# Designing a minibinder against a bacterial DjlA N-terminal domain-containing protein

The target, a bacterial co-chaperone DjlA N-terminal domain-containing protein, offered a largely helical surface with mixed chemistry. Aliphatic and aromatic side chains lay among glutamates, aspartates and arginines, so a binder had to cover the nonpolar patches without stranding the neighboring charges. All structures and effects on binding described here were computed, so they are plausible estimates and not measurements.

Target sequence: MSPSPASLQIPASIGEVVDKITILELKAARLSGERLANVEREQQLLMACLEAAGLAVADDLFDALREINAKLWAIEDDIRALEAKQEFGDTFVALARAVYFTNDERAAVKRAINELHDSAIVEEKLYASYGDGEQAGKRLIPVQNG

Starting binder: DDDDDDDFFDPDRILRRFIKALKYMVKNGYSKEEINDFIDLIAEYGDDNDYYLSKDDLKKLLKSL

Backbone model:
């Protein structure tokens, strides 16, 4: 086995890696110079991880995460504009809710990627929707940070 | 904060925004059901991002209003 370069390896789901790549693409569109080069290097390393694992994630799933993360970025821009005006009313509440619903879409696409590629690691949600079928949430495992 | 500019989805900033929205809802006549639904959203977002911010923690935070 070849020695690793100066980086750490951590376990990650396949969907998480695709998600990170799409976020790096959004950052790259807004950067130049050394910051762009750093983002491009990280993106290429993540793509190489997928290739080394023999994973060919379908373009439509990549595009779904691209669209979702672009939507989250646009919500961030709108929230920042409201914050600059100190407008924390109904529109601000609606945008904050949109963060949740858009993250729920993001989680669904990541789950689809993980299921399609039999990911050994999947992201779990503690809370389910309380719509028609309320589902009692699992008790949080007591975890002390520090 | 240069590190915040490099993190497109800073969970700490987003959670603070959720708290601001929650404070507005409490003060402006949103229903108990709407407020509880939003508390659930905040808790789920925190869990998804390794923030352990329970519903009880959020209710304690509301008492500071």
């Amino acid at each position: 086995m070849s020695p690793s370069p100066a980086s750490l390896q951590i376990p990650a789901s396949i969907g998480e890696v695709v998600d990170k790549i799409t976020i790096l693409e959004l950052k790259a569109a807004r950067l130049s110079g050394e910051r762009l080069a750093n983002v491009e290097r990280e993106q290429q390393l993540l793509m190489a991880c997928l290739e080394a694992a023999g994973l060919a994630v379908a373009d439509d799933l990549f595009d779904a995460l691209r669209e979702i993360n672009a939507k989250l970025w646009a919500i961030e821009d709108d929230i920042r504009a409201l914050e600059a005006k100190q407008e924390f009313g109904d529109t601000f509440v609606a945008l904050a809710r949109a963060v949740y619903f858009t993250n729920d879409e993001r989680a669904a696409v990541k789950r689809a990627i993980n299921e399609l590629h039999d990911s050994a690691i999947v992201e779990e949600k503690l809370y389910a929707s309380y719509g028609d079928g309320e589902q009692a949430g699992k008790r949080l495992i007591p975890v002390q940070n520090g | 904060d240069d590190d915040d500019d490099d993190d497109f989805f800073d969970p700490d900033r987003i959670l603070r925004r959720f708290i601001k929205a929650l404070k507005y809802m409490v003060k402006n006549g949103y229903s108990k059901e709407e407020i509880n639904d939003f508390i659930d959203l905040i808790a789920e977002y925190g869990d998804d991002n390794d923030y352990y911010l329970s519903k009880d923690d959020l209710k304690k935070l509301l008492k500071s209003l």

The 65-residue binder had an acidic N-terminal loop followed by three helices. Each variant was compared with the parent sequence, meaning the best design up to that point.

## The end of helix 1 and helix 3

The first variant combined Y24F and Y30W. Binder Y24 had lain against the target's F88, G89, D90 and V93, with Y30 also touching V93, and both tyrosines had hydrogen-bonded to D90. The variant ranked worse and was dropped. In an altered pose, F24 reached only F88 and G89, while W30 touched D90 and V93 without a hydrogen bond. Removing the hydroxyls probably left the aspartate poorly satisfied, although neither edit was tested alone.

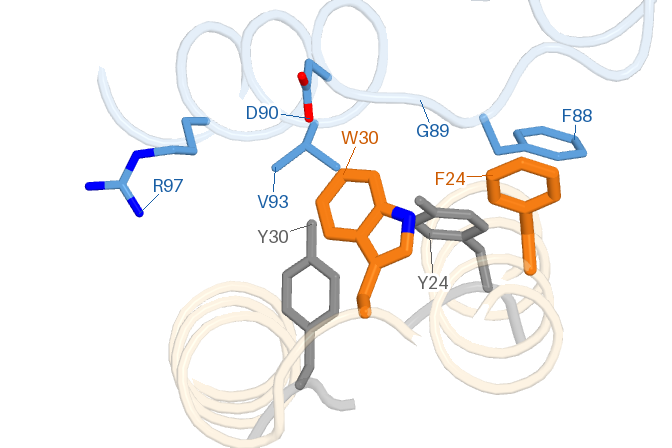
Y24F and Y30W near target F88, G89, D90 and V93, with old side chains in gray, new ones in orange and target residues in blue. In every panel, a dashed line is a polar contact in that particular model; the text goes by what most predictions agree on, which may be fewer bonds.

K63A shortened a helix 3 lysine that had no lasting contact with the target. Computed binding was essentially unchanged, and the parent sequence stayed. The alanine made no contact either, as expected away from the interface.

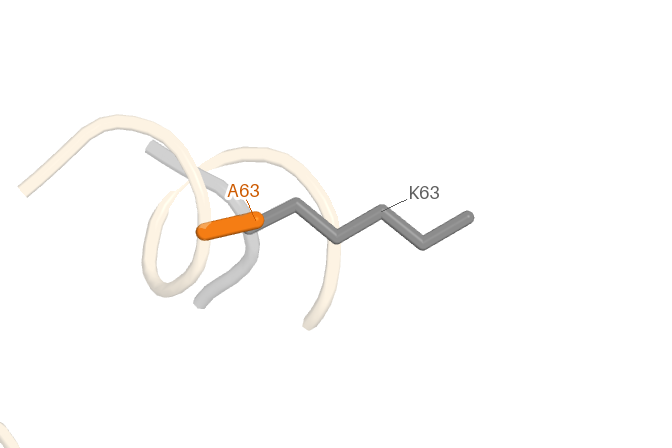
K63A, with no target residue close enough to be drawn.

## The N-terminal loop

F9L replaced a loop phenylalanine that had rested on the target's I23, N69 and L72. Computed binding went up, and this variant became the parent sequence. L9 touched L72 and R106, and its backbone hydrogen-bonded to E76. The binder also resettled: its I14 reached target V99, its L41 reached F101 and its D47 bonded to the backbone of Y127, while its E44 lost a salt bridge to K125. The smaller, branched side chain may have let the loop sit more comfortably against the target helix.

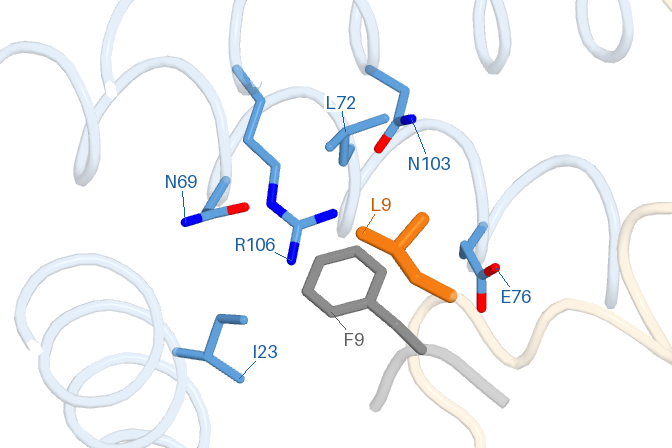
F9L among target I23, N69, L72, E76 and R106.

## The central hydrophobic patch and its borders

F18Y and Y30F added a hydroxyl in one place and removed one in another. Binder F18 had covered the target's A96 and V99, and Y30 had touched V93 while bonding to D90. This variant ranked far lower and was discarded. No reliable binding pose emerged, so its contacts could not be read. A hydroxyl forced onto a nonpolar patch and a lost bond to D90 were both plausible causes.

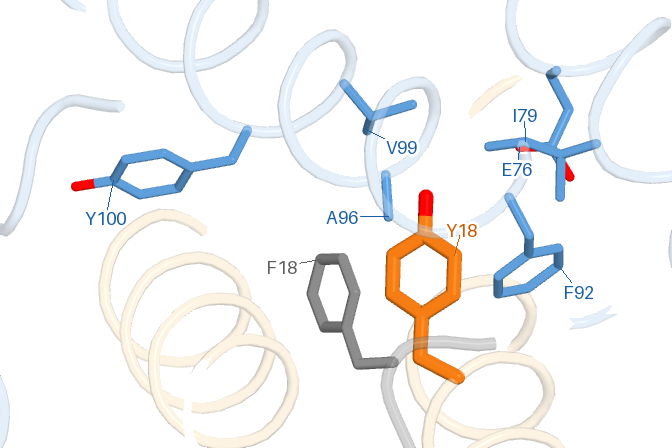
F18Y with nearby target F92, A96, V99 and Y100.

Another variant paired F18L, at that same A96 and V99 patch, with L41F, where the helix 2 leucine had touched the target's Y100 and F101. Computed binding fell sharply, and neither edit was kept. L18 retained A96 but no longer reached V99, and F41 lay against R97 and Y100. The binder moved, losing the bonds from its L9 to target E76 and its D47 to Y127. Too little bulk at position 18, too much at 41, or both could have been responsible.

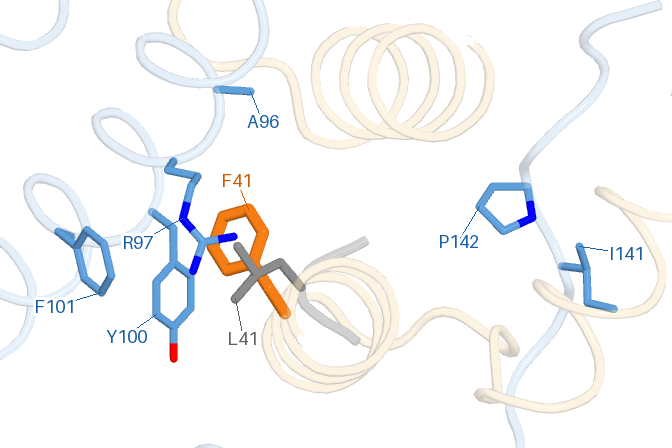
L41F beside target R97, Y100 and F101.

A21S put a hydroxyl on a helix 1 alanine that had nestled against the target's F92 and V93. The ranking held about level, leaving the parent sequence in place. S21 kept V93 but lost F92 as the pose changed, and binder D47 released the Y127 backbone. Serine was apparently small enough to be tolerated, without adding anything useful.

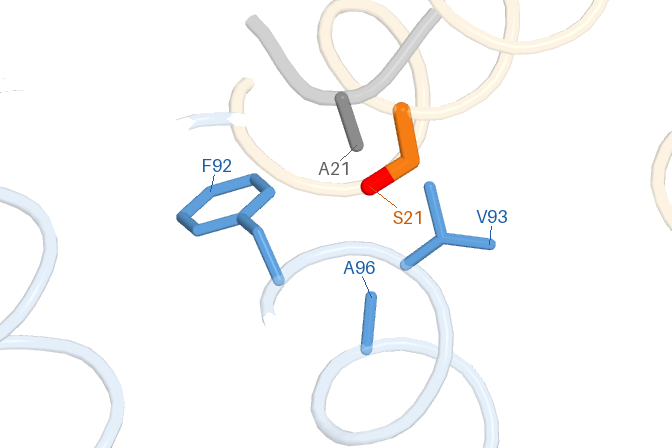
A21S facing target F92, V93 and A96.

R17L and D47F replaced charged residues with hydrophobic ones. Binder R17 had formed salt bridges with the target's E76 and E83 and lain along I79 and F92, close to the like-charged R80. D47 had touched L126 and bonded to the Y127 backbone. The pair underperformed badly in silico and was set aside. In a displaced pose, L17 kept only I79 and F92, and F47 only L126. Polar interactions had been given up at both sites with no new partners in return, a likely cost that could not be assigned to either edit.

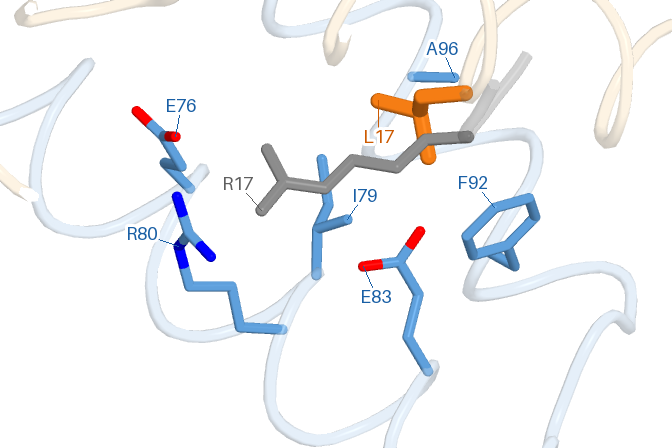
R17L surrounded by target E76, I79, R80, E83 and F92.

## The acidic loop and helix 2

D7L and D37Y removed acidic side chains from the binder. D7 had only grazed the target's E76, and D37 had no persistent partner. The variant ranked much like the parent sequence and was not adopted. L7 made no stable contact, while Y37 reached target F101. Binder D2 gained a salt bridge to R35 and D4 met R80, but the bonds from L9 to E76 and D47 to Y127 disappeared. These gains and losses may have canceled out.

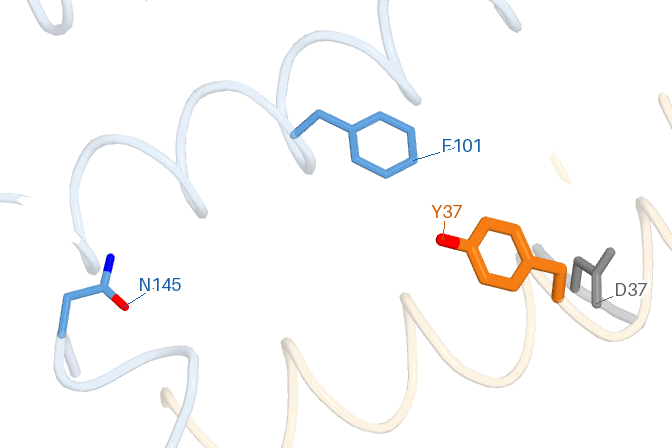
D37Y near target F101 and N145.

E33Q neutralized a helix 2 glutamate that did not engage the target. It made no appreciable difference to computed binding and was not retained. The glutamine also stayed free, suggesting that this charge mattered little.

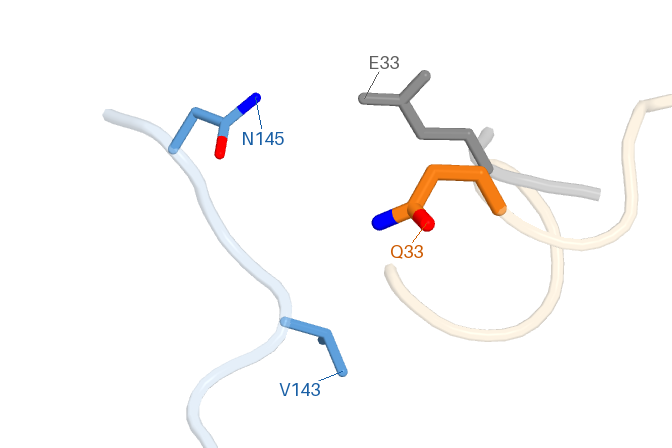
E33Q with target V143 and N145 in view.

L9F restored the original phenylalanine, this time alongside E44S. Binder L9 had touched the target's L72 and R106 and bonded through its backbone to E76, while E44 had bonded to Y100 and touched Y127. Computed binding went down, so the parent sequence kept L9 and E44. F9 contacted only L72, and the binder's neighboring F8 lost target I23. S44 preserved the bond to Y100 but fell short of Y127. The result agreed with the earlier preference for leucine, though the serine may have contributed.

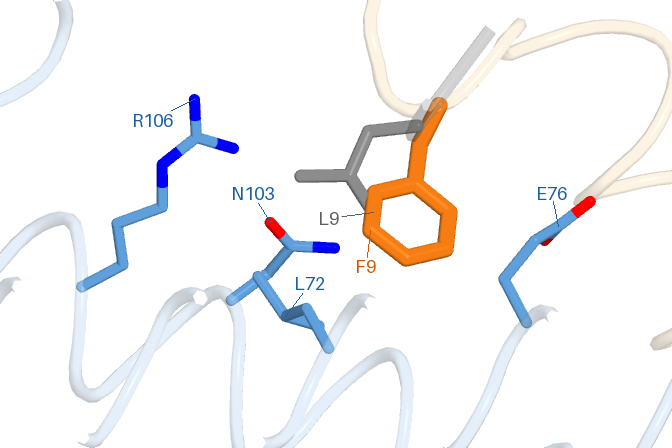
L9F beside target L72, E76 and R106.

D1E lengthened the binder's first residue, which had no regular contact with the target. The ranking was effectively the same, and the edit was left behind. E1 remained unengaged, and although a change in pose brought binder Y52 against target R139, no benefit was evident.

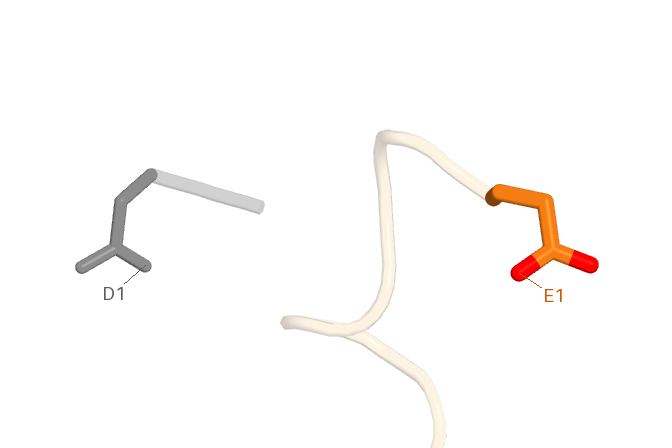
D1E, with the old binder laid onto the new pose and no target residue close enough to be drawn.

D48M replaced a helix 2 aspartate that had formed a salt bridge with the target's K125. Computed binding stayed roughly flat, so the parent sequence was unchanged. M48 merely brushed Y100, N103 and K125, and the repositioned binder lost the bond from its D47 to Y127. The salt bridge appeared dispensable, perhaps because water competes well for charges at the edge of an interface.

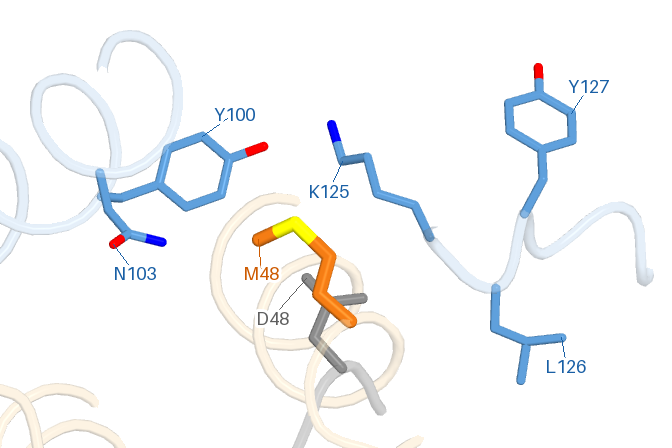
D48M near target Y100, N103 and K125.

## The target-facing sides of helices 1 and 2

D7E was combined with R17Y. Binder D7 had been in marginal contact with the target's E76, while R17 had bridged E76 and E83 and touched I79 and F92, beside the positive R80. This variant outperformed the parent sequence in silico, and both edits were carried forward. E7 still only skimmed E76. Y17 lay across I79, R80, E83 and F92 and hydrogen-bonded to E83. As the pose adjusted, binder R13 formed a salt bridge with E76 and F8 reached N69, while D47 lost its bond to Y127. Tyrosine plausibly covered this mixed surface without repelling R80, but its effect was not separated from that of D7E.

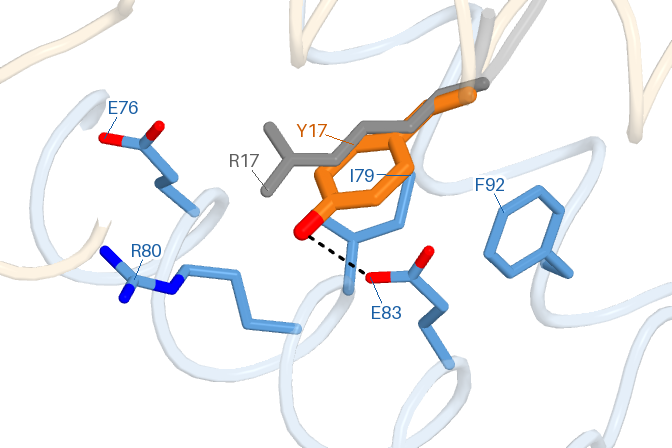
R17Y against target E76, I79, R80, E83 and F92.

L41G removed the helix 2 side chain that had rested on the target's Y100 and F101. The variant ranked higher and became the new parent sequence. G41 hardly contacted Y100, but the binder reseated so that its F38 met Y100, its Y45 met V99 and its R16 formed a salt bridge with E83. Binder I14 left V99, and the hydrogen bonds from Y17 to E83 and E44 to Y100 were lost. Glycine usually destabilizes a helix, but here it probably made room for neighboring aromatics to approach the target. That reading also fitted the poor ranking of the variant containing the bulkier F41.

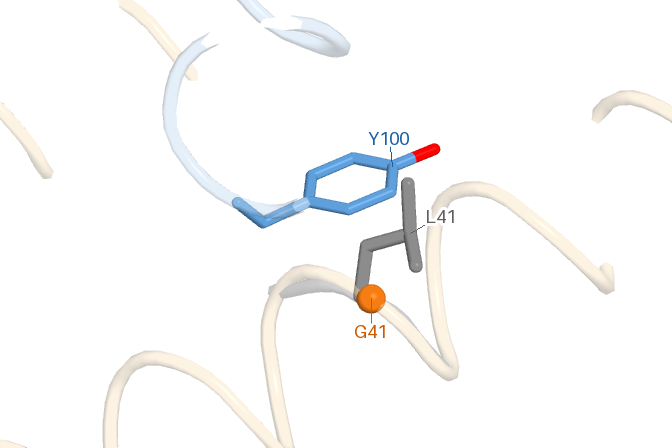
L41G beside target Y100, with the old binder laid onto the new pose.

D10N removed the charge from a loop aspartate lying at the fringe of the target's E76. Computed binding scarcely moved, and the edit was not taken up. N10 made the same faint contact, so any repulsion relieved was presumably small.

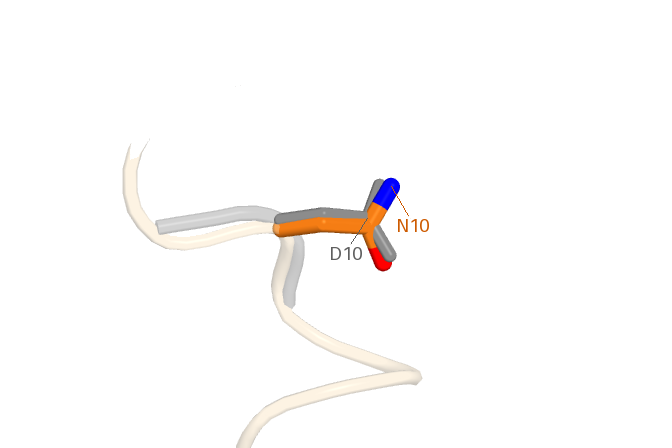
D10N, with no target residue near enough to be shown.

Y17I exchanged the ring spanning the target's I79, R80, E83 and F92 for a branched aliphatic side chain. It ranked on a par with the parent sequence, which kept its tyrosine. I17 touched only I79 and F92, and in the changed pose binder R13 took over the pairing with E83 from R16 and K20. Position 17 thus seemed to need neither a ring nor a charge in this background. That cast some suspicion on D47F in the earlier R17L variant, although the backgrounds differed.

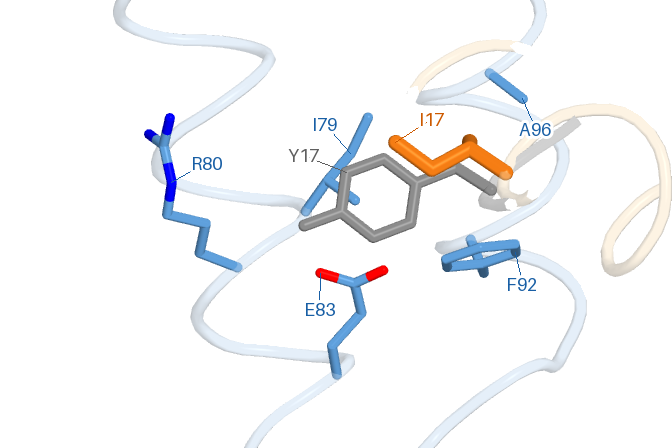
Y17I among target I79, R80, E83 and F92.

I14M altered a helix 1 residue that had leaned on the target's E76. The ranking showed no clear change, and isoleucine stayed. M14 reached V99 as well as E76, binder L9 and R13 made further contact with E76 and R80, and Y17 regained its bond to E83. The contacts did not explain why these additions brought no gain.

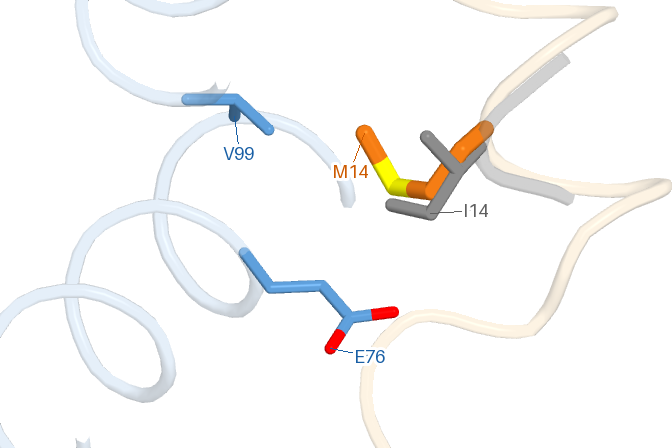
I14M between target E76 and V99.

## What this target wants from a binder

The best design was the L41G variant, which also carried D7E, F9L and R17Y. It ranked far better than the starting binder, and its interface was predicted with confidence.

Best design: DDDDDDEFLDPDRILRYFIKALKYMVKNGYSKEEINDFIDGIAEYGDDNDYYLSKDDLKKLLKSL

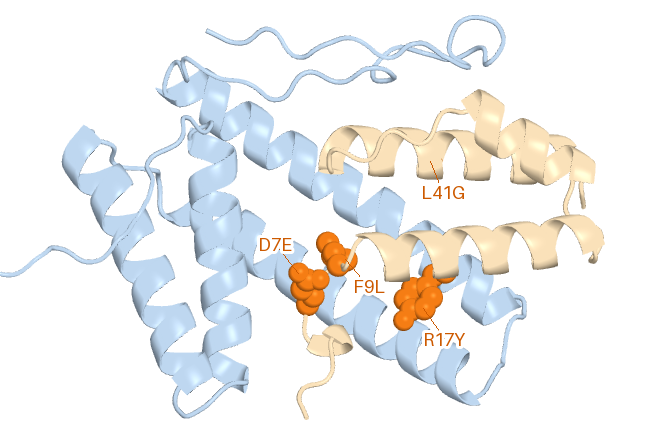
The whole final complex, with the target in pale blue, the binder in pale orange and side chains that differ from the start as orange spheres.

The predictions favored a nonpolar core, with binder F18 over the target's A96 and V99 and a small residue at position 21 against F92 and V93. Next to it, they favored tyrosines at positions 24 and 30, whose hydroxyls bonded to target D90. Position 17 suited an uncharged side chain covering I79 and F92, either tyrosine or isoleucine, with binder R13, R16 and K20 pairing with the target's E76 and E83.

In the loop, leucine was preferred to phenylalanine at position 9, while binder F8 covered the target's I23, N69, L72 and W73. On helix 2, glycine was preferred to leucine at position 41, with binder F38 and Y45 flanking target Y100. Binder D47, D48 and N49 supplied polar contacts around the target's N103, R106, K125 and L126, though D48 was replaceable.

The predictions argued against altering F18, removing the hydroxyls facing D90, enlarging position 41 or placing a large hydrophobe at 47, with the caution that all of these warnings came from paired edits. Changes at peripheral binder positions such as 1, 10, 33 and 63 did little for computed binding.